The most distinctive feature of this site was a lysine that followed an arginine by three positions on one of the target's helices, giving that face a marked positive charge. The target was a putative bacterial oxidoreductase, and the binder was a 74-residue minibinder. Everything below, from contacts to binding outcomes, was scored on predicted structures; nothing was measured at the bench.

Target sequence: MTSEDKVAKAVELKKSGAYNCAQSVACAFCSETGVDHDTMAAMTSAYGLGMGTTYGTCGALIGAGAVVGLIERDRRGARMAIKEIMGKFEQRNGATICRVLKGIDTGKMLRACNDCVADAAEFTQQYLSRK

Starting binder sequence: GPYEATPEERKEAKRMAEDLIRELRRLARETKSPEKKKRYEGWVDVVKQLYDEKSHEKVLDELVELLNAIKKAQ

Predicted complex (target, then binder):
């Protein structure tokens, strides 16, 4: 299993139009979490578009958080995992907040939603492959 | 699923997105400020990303927030 496979799956889900950013990342990793697809999609359904407000954290990162939490099953380990993923994402993209990434206030988009999904999936897979 | 837009919501979002793009392109053509021109053109890309018939549902509130940001810049 490679990061390329999970990245492609997450982007495919996002581009289908049936999944938000969080669902796309989280559902791409369903087999690793032990949570069925429908349950994961329901759990993450509210997290798109910066928690529905654009002011929240990018949904792709929240989806990554759900994945690492289910796999780590340890509060400290899960926190360390998402901090690493968040850090890599911010280093690449310059922000983690949906509104800032989309450039709503500035007219300057930092990263397109499909690319955010790909990045979060990539960093999640990289994290999991070192375990 | 619960975040999918209804046909009526999709139609309204499409109309709002099209109207925003048309107005932004007009503003970009009319301004003498290179800075404002770049900003208006960038907002066209933002509108296209917010509105995607296949990706996101119920984005009308986000389009209204973008409209408000554009108005503040005028």
């Amino acid at each position: 299993m490679t990061s390329e496979d999970k990245v492609a799956k997450a982007v495919e889900l996002k581009k289908s139009g049936a999944y938000n950013c969080a669902q796309s990342v989280a559902c791409a990793f369903c087999s690793e979490t032990g949570v069925d697809h429908d349950t994961m999609a329901a759990m993450t359904s509210a997290y798109g578009l910066g928690m529905g407000t654009t002011y929240g954290t990018c949904g792709a990162l929240i989806g990554a958080g759900a994945v690492v939490g289910l796999i780590e099953r340890d509060r400290r380990g899960a926190r360390m995992a998402i901090k690493e993923i968040m850090g890599k994402f911010e280093q690449r993209n310059g922000a983690t907040i949906c509104r800032v990434l989309k450039g709503i206030d500035t007219g300057k988009m930092l990263r397109a939603c499909n690319d955010c999904v790909a990045d979060a999936a990539e960093f999640t897979q990289q994290y999991l492959s070192r375990k | 699923g619960p975040y999918e837009a209804t046909p009526e919501e999709r139609k309204e979002a499409k109309r709002m997105a099209e109207d925003l793009i048309r107005e932004l392109r007009r503003l970009a053509r009319e301004t003498k400020s290179p800075e404002k021109k770049k900003r208006y053109e960038g907002w066209v890309d933002v509108v296209k990303q917010l509105y995607d018939e296949k990706s996101h549902e119920k984005v009308l509130d986000e389009l209204v927030e973008l409209l408000n940001a554009i108005k503040k810049a005028q």

On the target, the lysine was K102 and the arginine R99. K14 added more positive charge nearby, while I104, L49 and M109 offered greasy surface. In the starting binder, W43 and R39 on helix 2 hydrogen-bonded to target backbone around I104 to T106. On helix 3, E65 formed a salt bridge with R99, and L66 lay against I104. This design was the first incumbent.

The first variant carried Y3→Q and E57→L. Y3, in the binder's N-terminal loop, rested on the target's S45, while E57 on helix 3 only grazed L49. The complex formed by the target and this double mutant was predicted to be looser than with the incumbent, which stayed in place. Neither new residue held a steady contact, the pose shifted, and L50 lost K102. Losing the aromatic ring at position 3 may have contributed, but the pair was not separated.

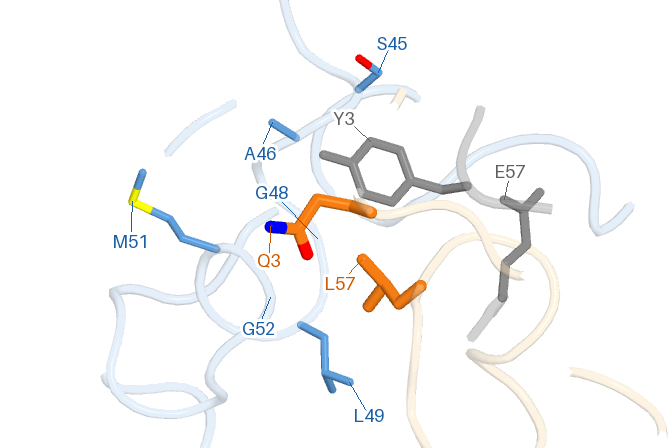
Close-up of Y3→Q and E57→L, with the old side chains in gray, the new ones in orange and target residues including S45 and L49 in blue. Throughout, dashed lines are the polar contacts of just the one model drawn; the text counts only contacts that most of the models share.

The next variant paired Y3→A with G42→Y. Y3 still sat on S45, and G42, beside W43 on helix 2, came only lightly near G107. Against the target, the double mutant was predicted to perform far worse than the incumbent, which was kept. The model could not place this binder with any confidence, so there were no contacts to interpret. Adding a large side chain where there had been none may have disturbed the neighborhood of W43, but the loss of Y3 was an equally open explanation.

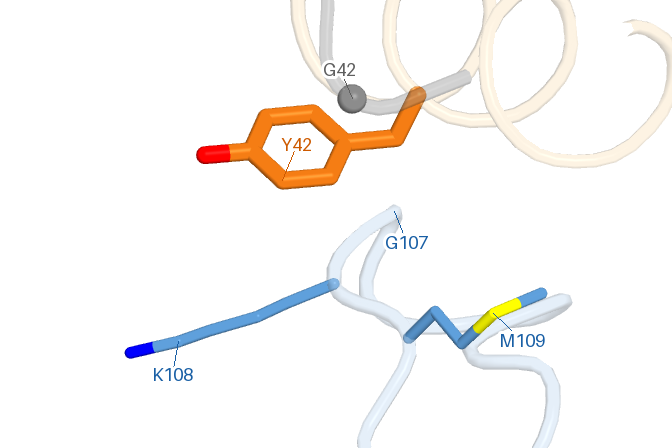
Close-up of G42→Y, with G107, K108 and M109 of the target drawn.

E4→M changed a loop residue that had no steady contact with the target. The best guess from the model was that this mutation left binding about unchanged, and the incumbent stayed. M4 found no target contact either, and the only recorded change was that V46 let go of G103. A side chain this far from the target probably had little direct influence.

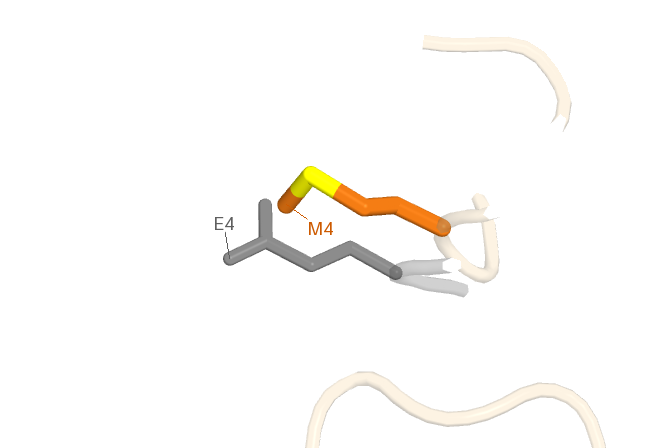
Close-up of E4→M, where no target residue lay near enough to be drawn.

E65→N removed the acid that formed the salt bridge with R99. The sequence containing it was predicted to bind with about the same tightness, so the incumbent was retained. N65 touched nothing steadily and the pose shifted: L50 lost K102 and L66 lost I104, while the binder's E53 gained a salt bridge with K14 and contacts with L49 and C113. The new charge pair may have made up for the old one.

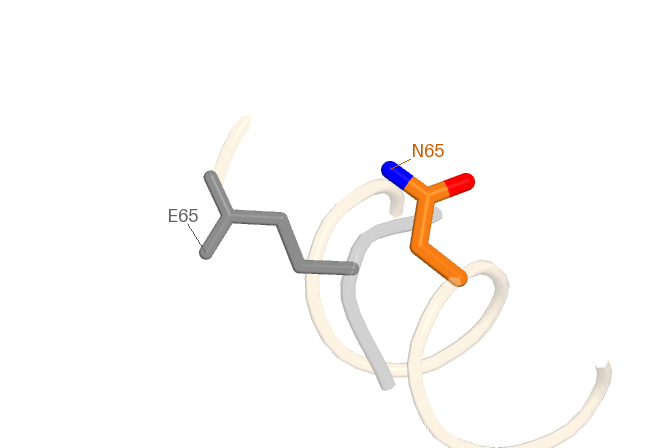
Close-up of E65→N, with no target residue near enough to be drawn.

S55→D fell in the loop between helices 2 and 3, where S55 just brushed the target's G17. Introducing this mutation was predicted to raise binding, and the variant became the incumbent. D55 came near K14, though only lightly. The pose also moved: Y3 now sat on A18, W43 reached D105 and L50 met M109, while R39 and W43 gave up T106 and V46 gave up G103. A negative charge facing a positive patch was a plausible reason for the gain.

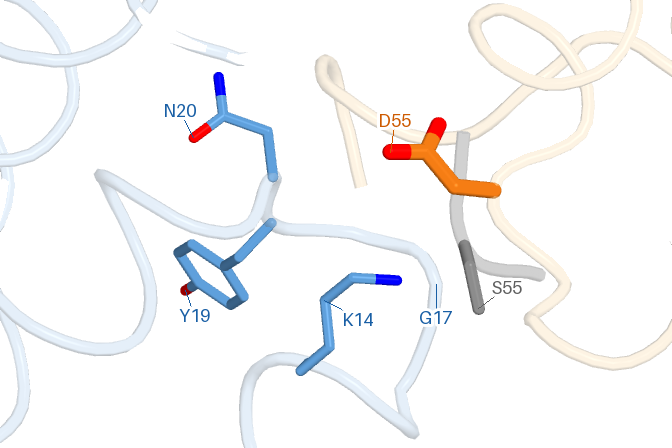
Close-up of S55→D, with K14, G17, Y19 and N20 of the target drawn.

The following variant combined D55→E with A69→S. D55 was the new loop acid near K14, and A69, toward the end of helix 3, lay against I104. Per the run, the pair appeared to compromise binding, so the incumbent held. E55 rested on N20 instead, while S69 kept I104 and added hydrogen bonds to R99, D105 and the backbone of I104. On paper that was a richer set of contacts, and it did not explain the loss.

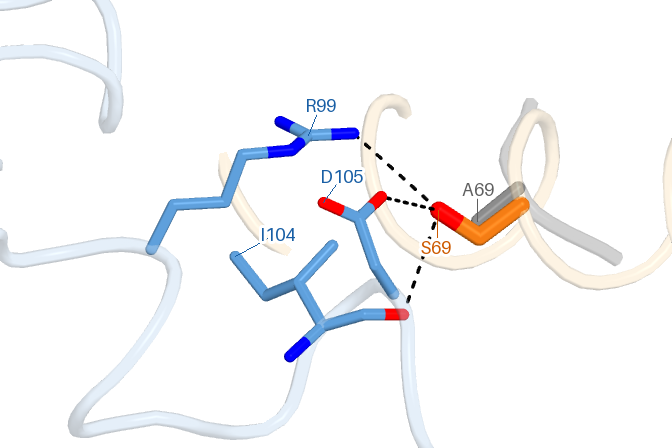
Close-up of A69→S, with R99, I104 and D105 of the target drawn.

E62→A removed a helix 3 acid that bridged to K102 and also lay along L49. The complex with this variant was predicted to be about as tight as with the incumbent, which was not replaced. A62 kept L49 but lost K102. Elsewhere Q49 gained A112, W43 lost D105, and Y3 moved from A18 to A41. This salt bridge apparently added little on balance, perhaps because the other contacts adjusted.

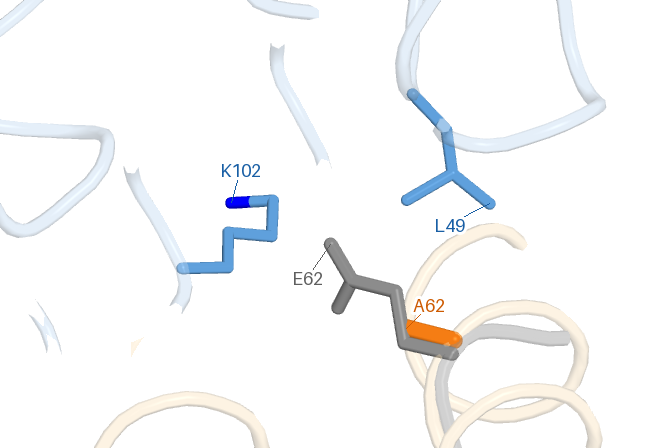
Close-up of E62→A, with L49 and K102 of the target drawn.

K58→D reversed a charge near the start of helix 3. K58 lay against L49 but sat close to K14 and K102, both of the same charge. Against the target, the K58→D form was predicted to perform better than the incumbent and took its place. D58 made only light contact with N20 and L49. Q49 and E53 both reached A112, and E53 hydrogen-bonded to the backbone of N114, although W43 lost D105. Relief from like-charge repulsion was the likeliest reason.

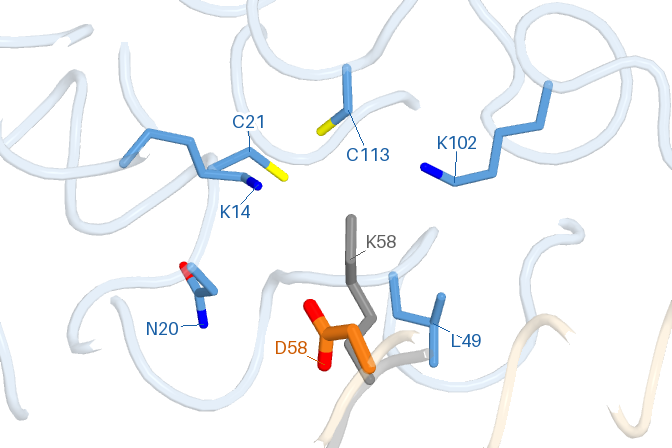
Close-up of K58→D, with K14, N20, L49 and K102 among the target residues drawn.

The next variant joined D58→R to E65→D. D58 grazed N20 and L49, while E65 bridged to R99 and touched T54 and I104. The model's guess was that the pair weakened binding severely, and the incumbent stayed. R58 lay on L49, but the shorter D65 held nothing steadily. E53 lost A112 and N114, and L50 lost M109. Restored positive charge and a lost salt bridge could each have hurt, and the run did not separate them.

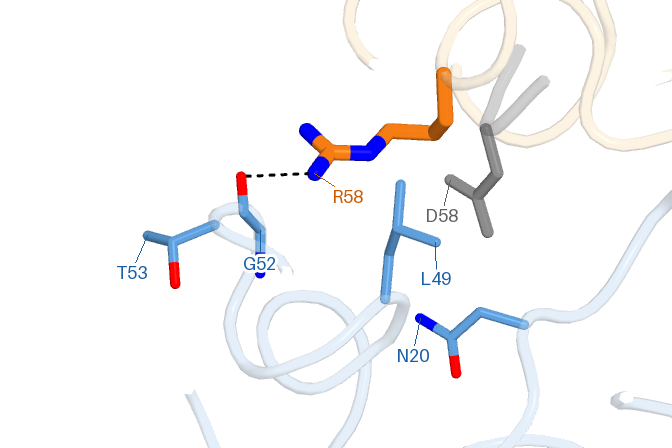
Close-up of D58→R, with N20, L49, G52 and T53 of the target drawn.

H56→M and L60→I came together on helix 3, at two positions with no steady target contact. The sequence containing both was predicted to bind more tightly, and it became the incumbent. M56 and I60 still touched nothing on the target. E53 gained a salt bridge with K102, while contacts with A112 and M109 were lost. That new charge pair may have helped, but how two distant mutations produced it was not clear, nor which of them mattered.

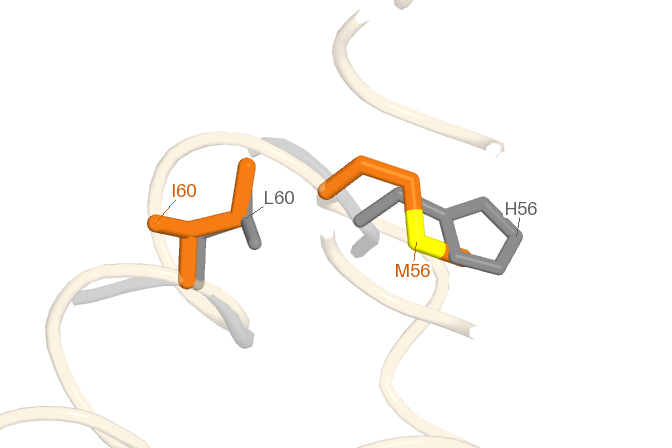
Close-up of H56→M and L60→I, with no target residue near enough to be drawn.

Y3→F was tried with E53→S. Y3 sat on A18 and was tied to it by a backbone-to-backbone hydrogen bond; E53, on helix 2, bridged to K102 and lay against C113. Introducing the two was predicted to lower binding sharply, so the incumbent was kept. F3 stayed on A18 without the backbone bond, and S53 only skimmed K14 and N114. The loss of negative charge beside K102 was the more obvious suspect, though this pair alone could not prove it.

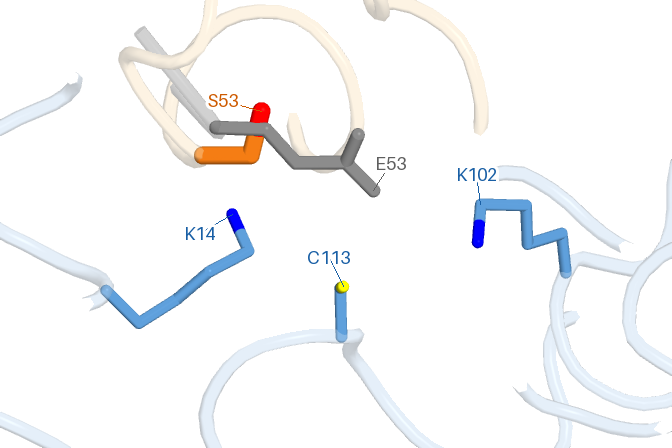
Close-up of E53→S, with K14, K102 and C113 of the target drawn.

E12→R swapped charge on helix 1, at a position without steady target contact. Per the run, the mutation appeared to be about neutral, and the incumbent remained. R12 had no target contact, and nothing else at the interface changed, which fitted a residue too remote to matter much.

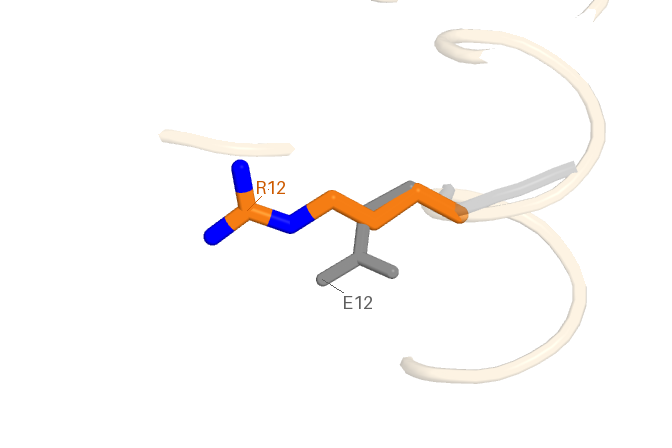
Close-up of E12→R, with no target residue near enough to be drawn.

L66→F enlarged a helix 3 side chain that rested on I104. The complex with this variant was predicted to be far looser than with the incumbent, which stayed. F66 still met I104 and V46 gained M109, but E53 lost its salt bridge with K102. The bulkier ring may have crowded the interface enough to disturb that pairing.

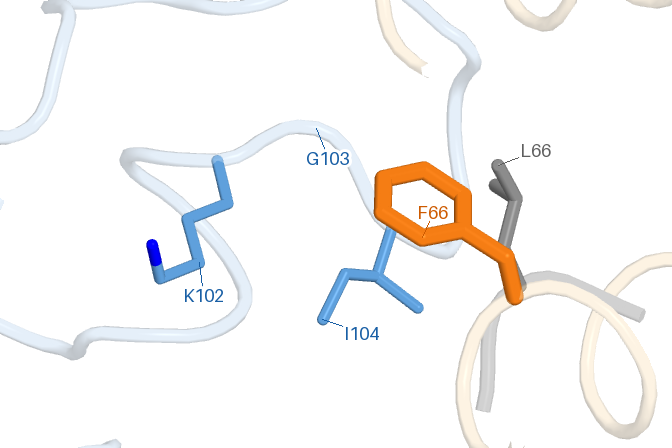
Close-up of L66→F, with K102, G103 and I104 of the target drawn.

Q49→M replaced a polar helix 2 residue that lay against M109. Against the target, the Q49→M form was predicted to perform far worse than the incumbent, which was retained. M49 touched more than Q49 had, namely K102, M109, A112 and C113, and W43 gained T106. At the other end, P2 lost Y19 and Y3 lost A18 entirely. The local gain may have come at the cost of the loop's hold.

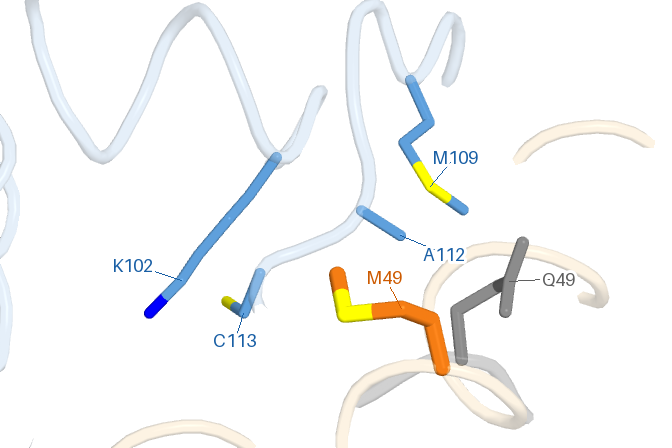
Close-up of Q49→M, with K102, M109, A112 and C113 of the target drawn.

V46→W put a large aromatic side chain on helix 2 where V46 had rested on G107. The model's guess was that it weakened binding greatly, and the incumbent stayed. W46 hydrogen-bonded to the backbone of K102 and touched K102, I104 and M109. In exchange, R39 lost D105, L50 lost K102 and E53 lost its salt bridge. The extra bulk probably displaced its neighbors.

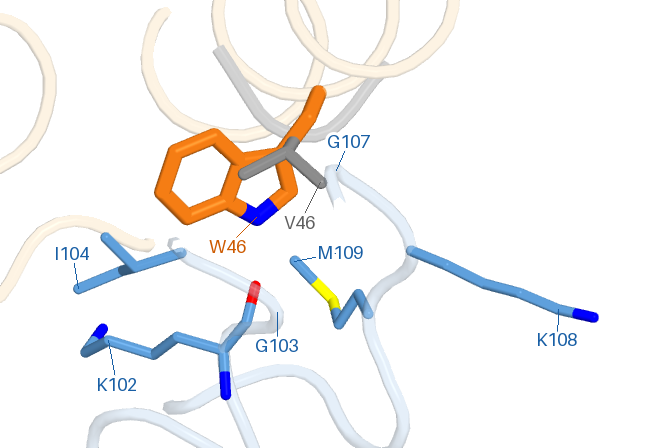
Close-up of V46→W, with K102, I104, G107 and M109 among the target residues drawn.

W43→L changed the helix 2 residue that hydrogen-bonded to the backbone of I104 and lay over D105 and G107. The sequence containing it was predicted to bind far more loosely, and the incumbent was kept. L43 met I104 and G107 but could not hydrogen-bond through its side chain. The pose shifted, costing Y3 its place on A18, E53 its bridge to K102 and D61 its contact with L49.

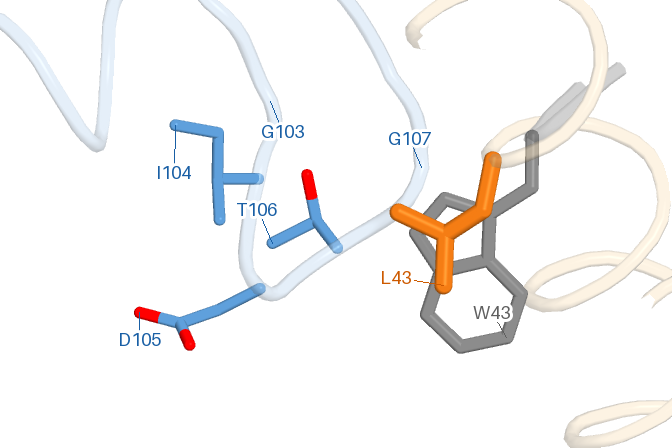
Close-up of W43→L, with I104, D105, T106 and G107 among the target residues drawn.

W43→M tested the same position, with the same starting contacts, using a longer, flexible side chain. Introducing it was predicted to lower binding substantially, and the incumbent was untouched. M43 kept only G107. The pose shifted again, and E53 lost K102 while D61 and E62 lost L49. As with leucine, the missing aromatic ring and hydrogen bond were the probable cause.

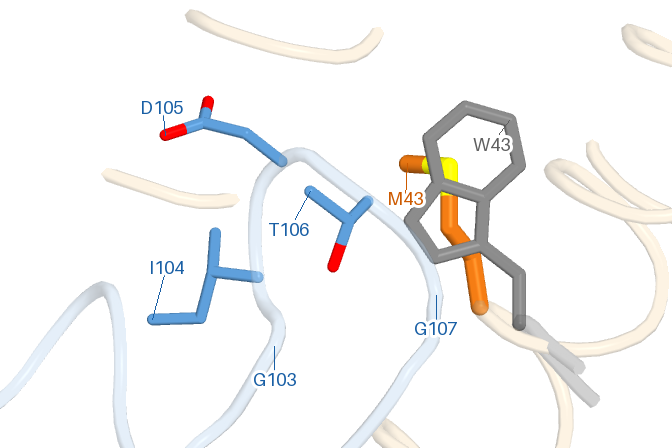
Close-up of W43→M, with I104, D105, T106 and G107 among the target residues drawn.

E53→K reversed the charge on the helix 2 residue that bridged to K102 and touched C113. Per the run, it appeared to compromise binding badly, and the incumbent stood. K53 ended up near K102 with the same charge and no salt bridge, so repulsion in place of attraction was the natural reading.

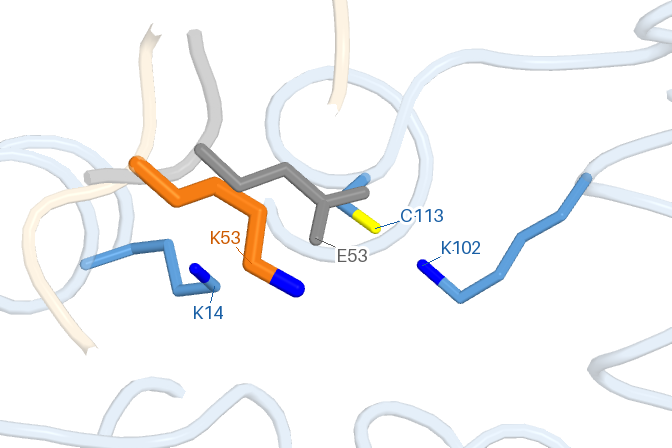
Close-up of E53→K, with K14, K102 and C113 of the target drawn.

The best design overall was therefore the variant that carried S55→D, K58→D, H56→M and L60→I together, predicted to bind far better than the starting binder.

Final binder sequence: GPYEATPEERKEAKRMAEDLIRELRRLARETKSPEKKKRYEGWVDVVKQLYDEKDMEDVIDELVELLNAIKKAQ

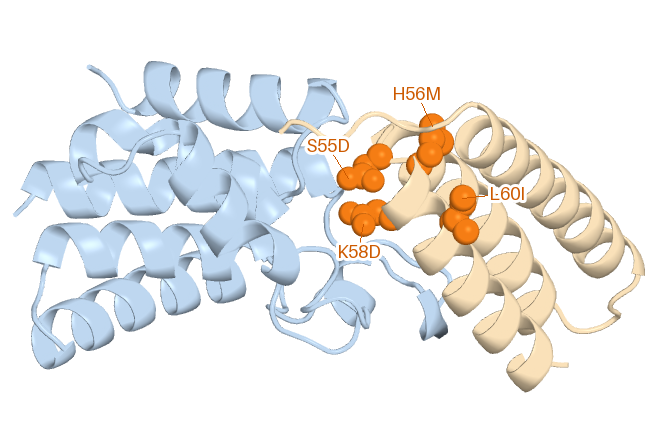
The whole final complex, with the target in pale blue, the binder in pale orange and the side chains that differ from the start as orange spheres.

Taken together, the predictions favored a binder that met this target's positive patch with acids and its I104 to G107 stretch with a tryptophan. Position 43 needed that W, since neither L nor M replaced it. Position 53 needed a negative charge facing K102: K failed alone, and S failed alongside Y3→F. Acids also suited positions 55 and 58 near K14, where lysine at 58 was worse and arginine fared badly in a pair. Not every salt bridge was essential, because E62→A was about neutral and E65→N was too in the earlier background.

The predictions favored modest side chains where the fit was close: V rather than W at 46, and L rather than F at 66, both against the I104 to G107 stretch. At 49, polar Q was preferred to greasy M despite M's extra contacts. Y3 seemed worth keeping on A18, but every change there came with another mutation, so its own share stayed uncertain. The things to avoid were added positive charge near K14 and K102, and bulk that gained local contacts while loosening the rest of the interface.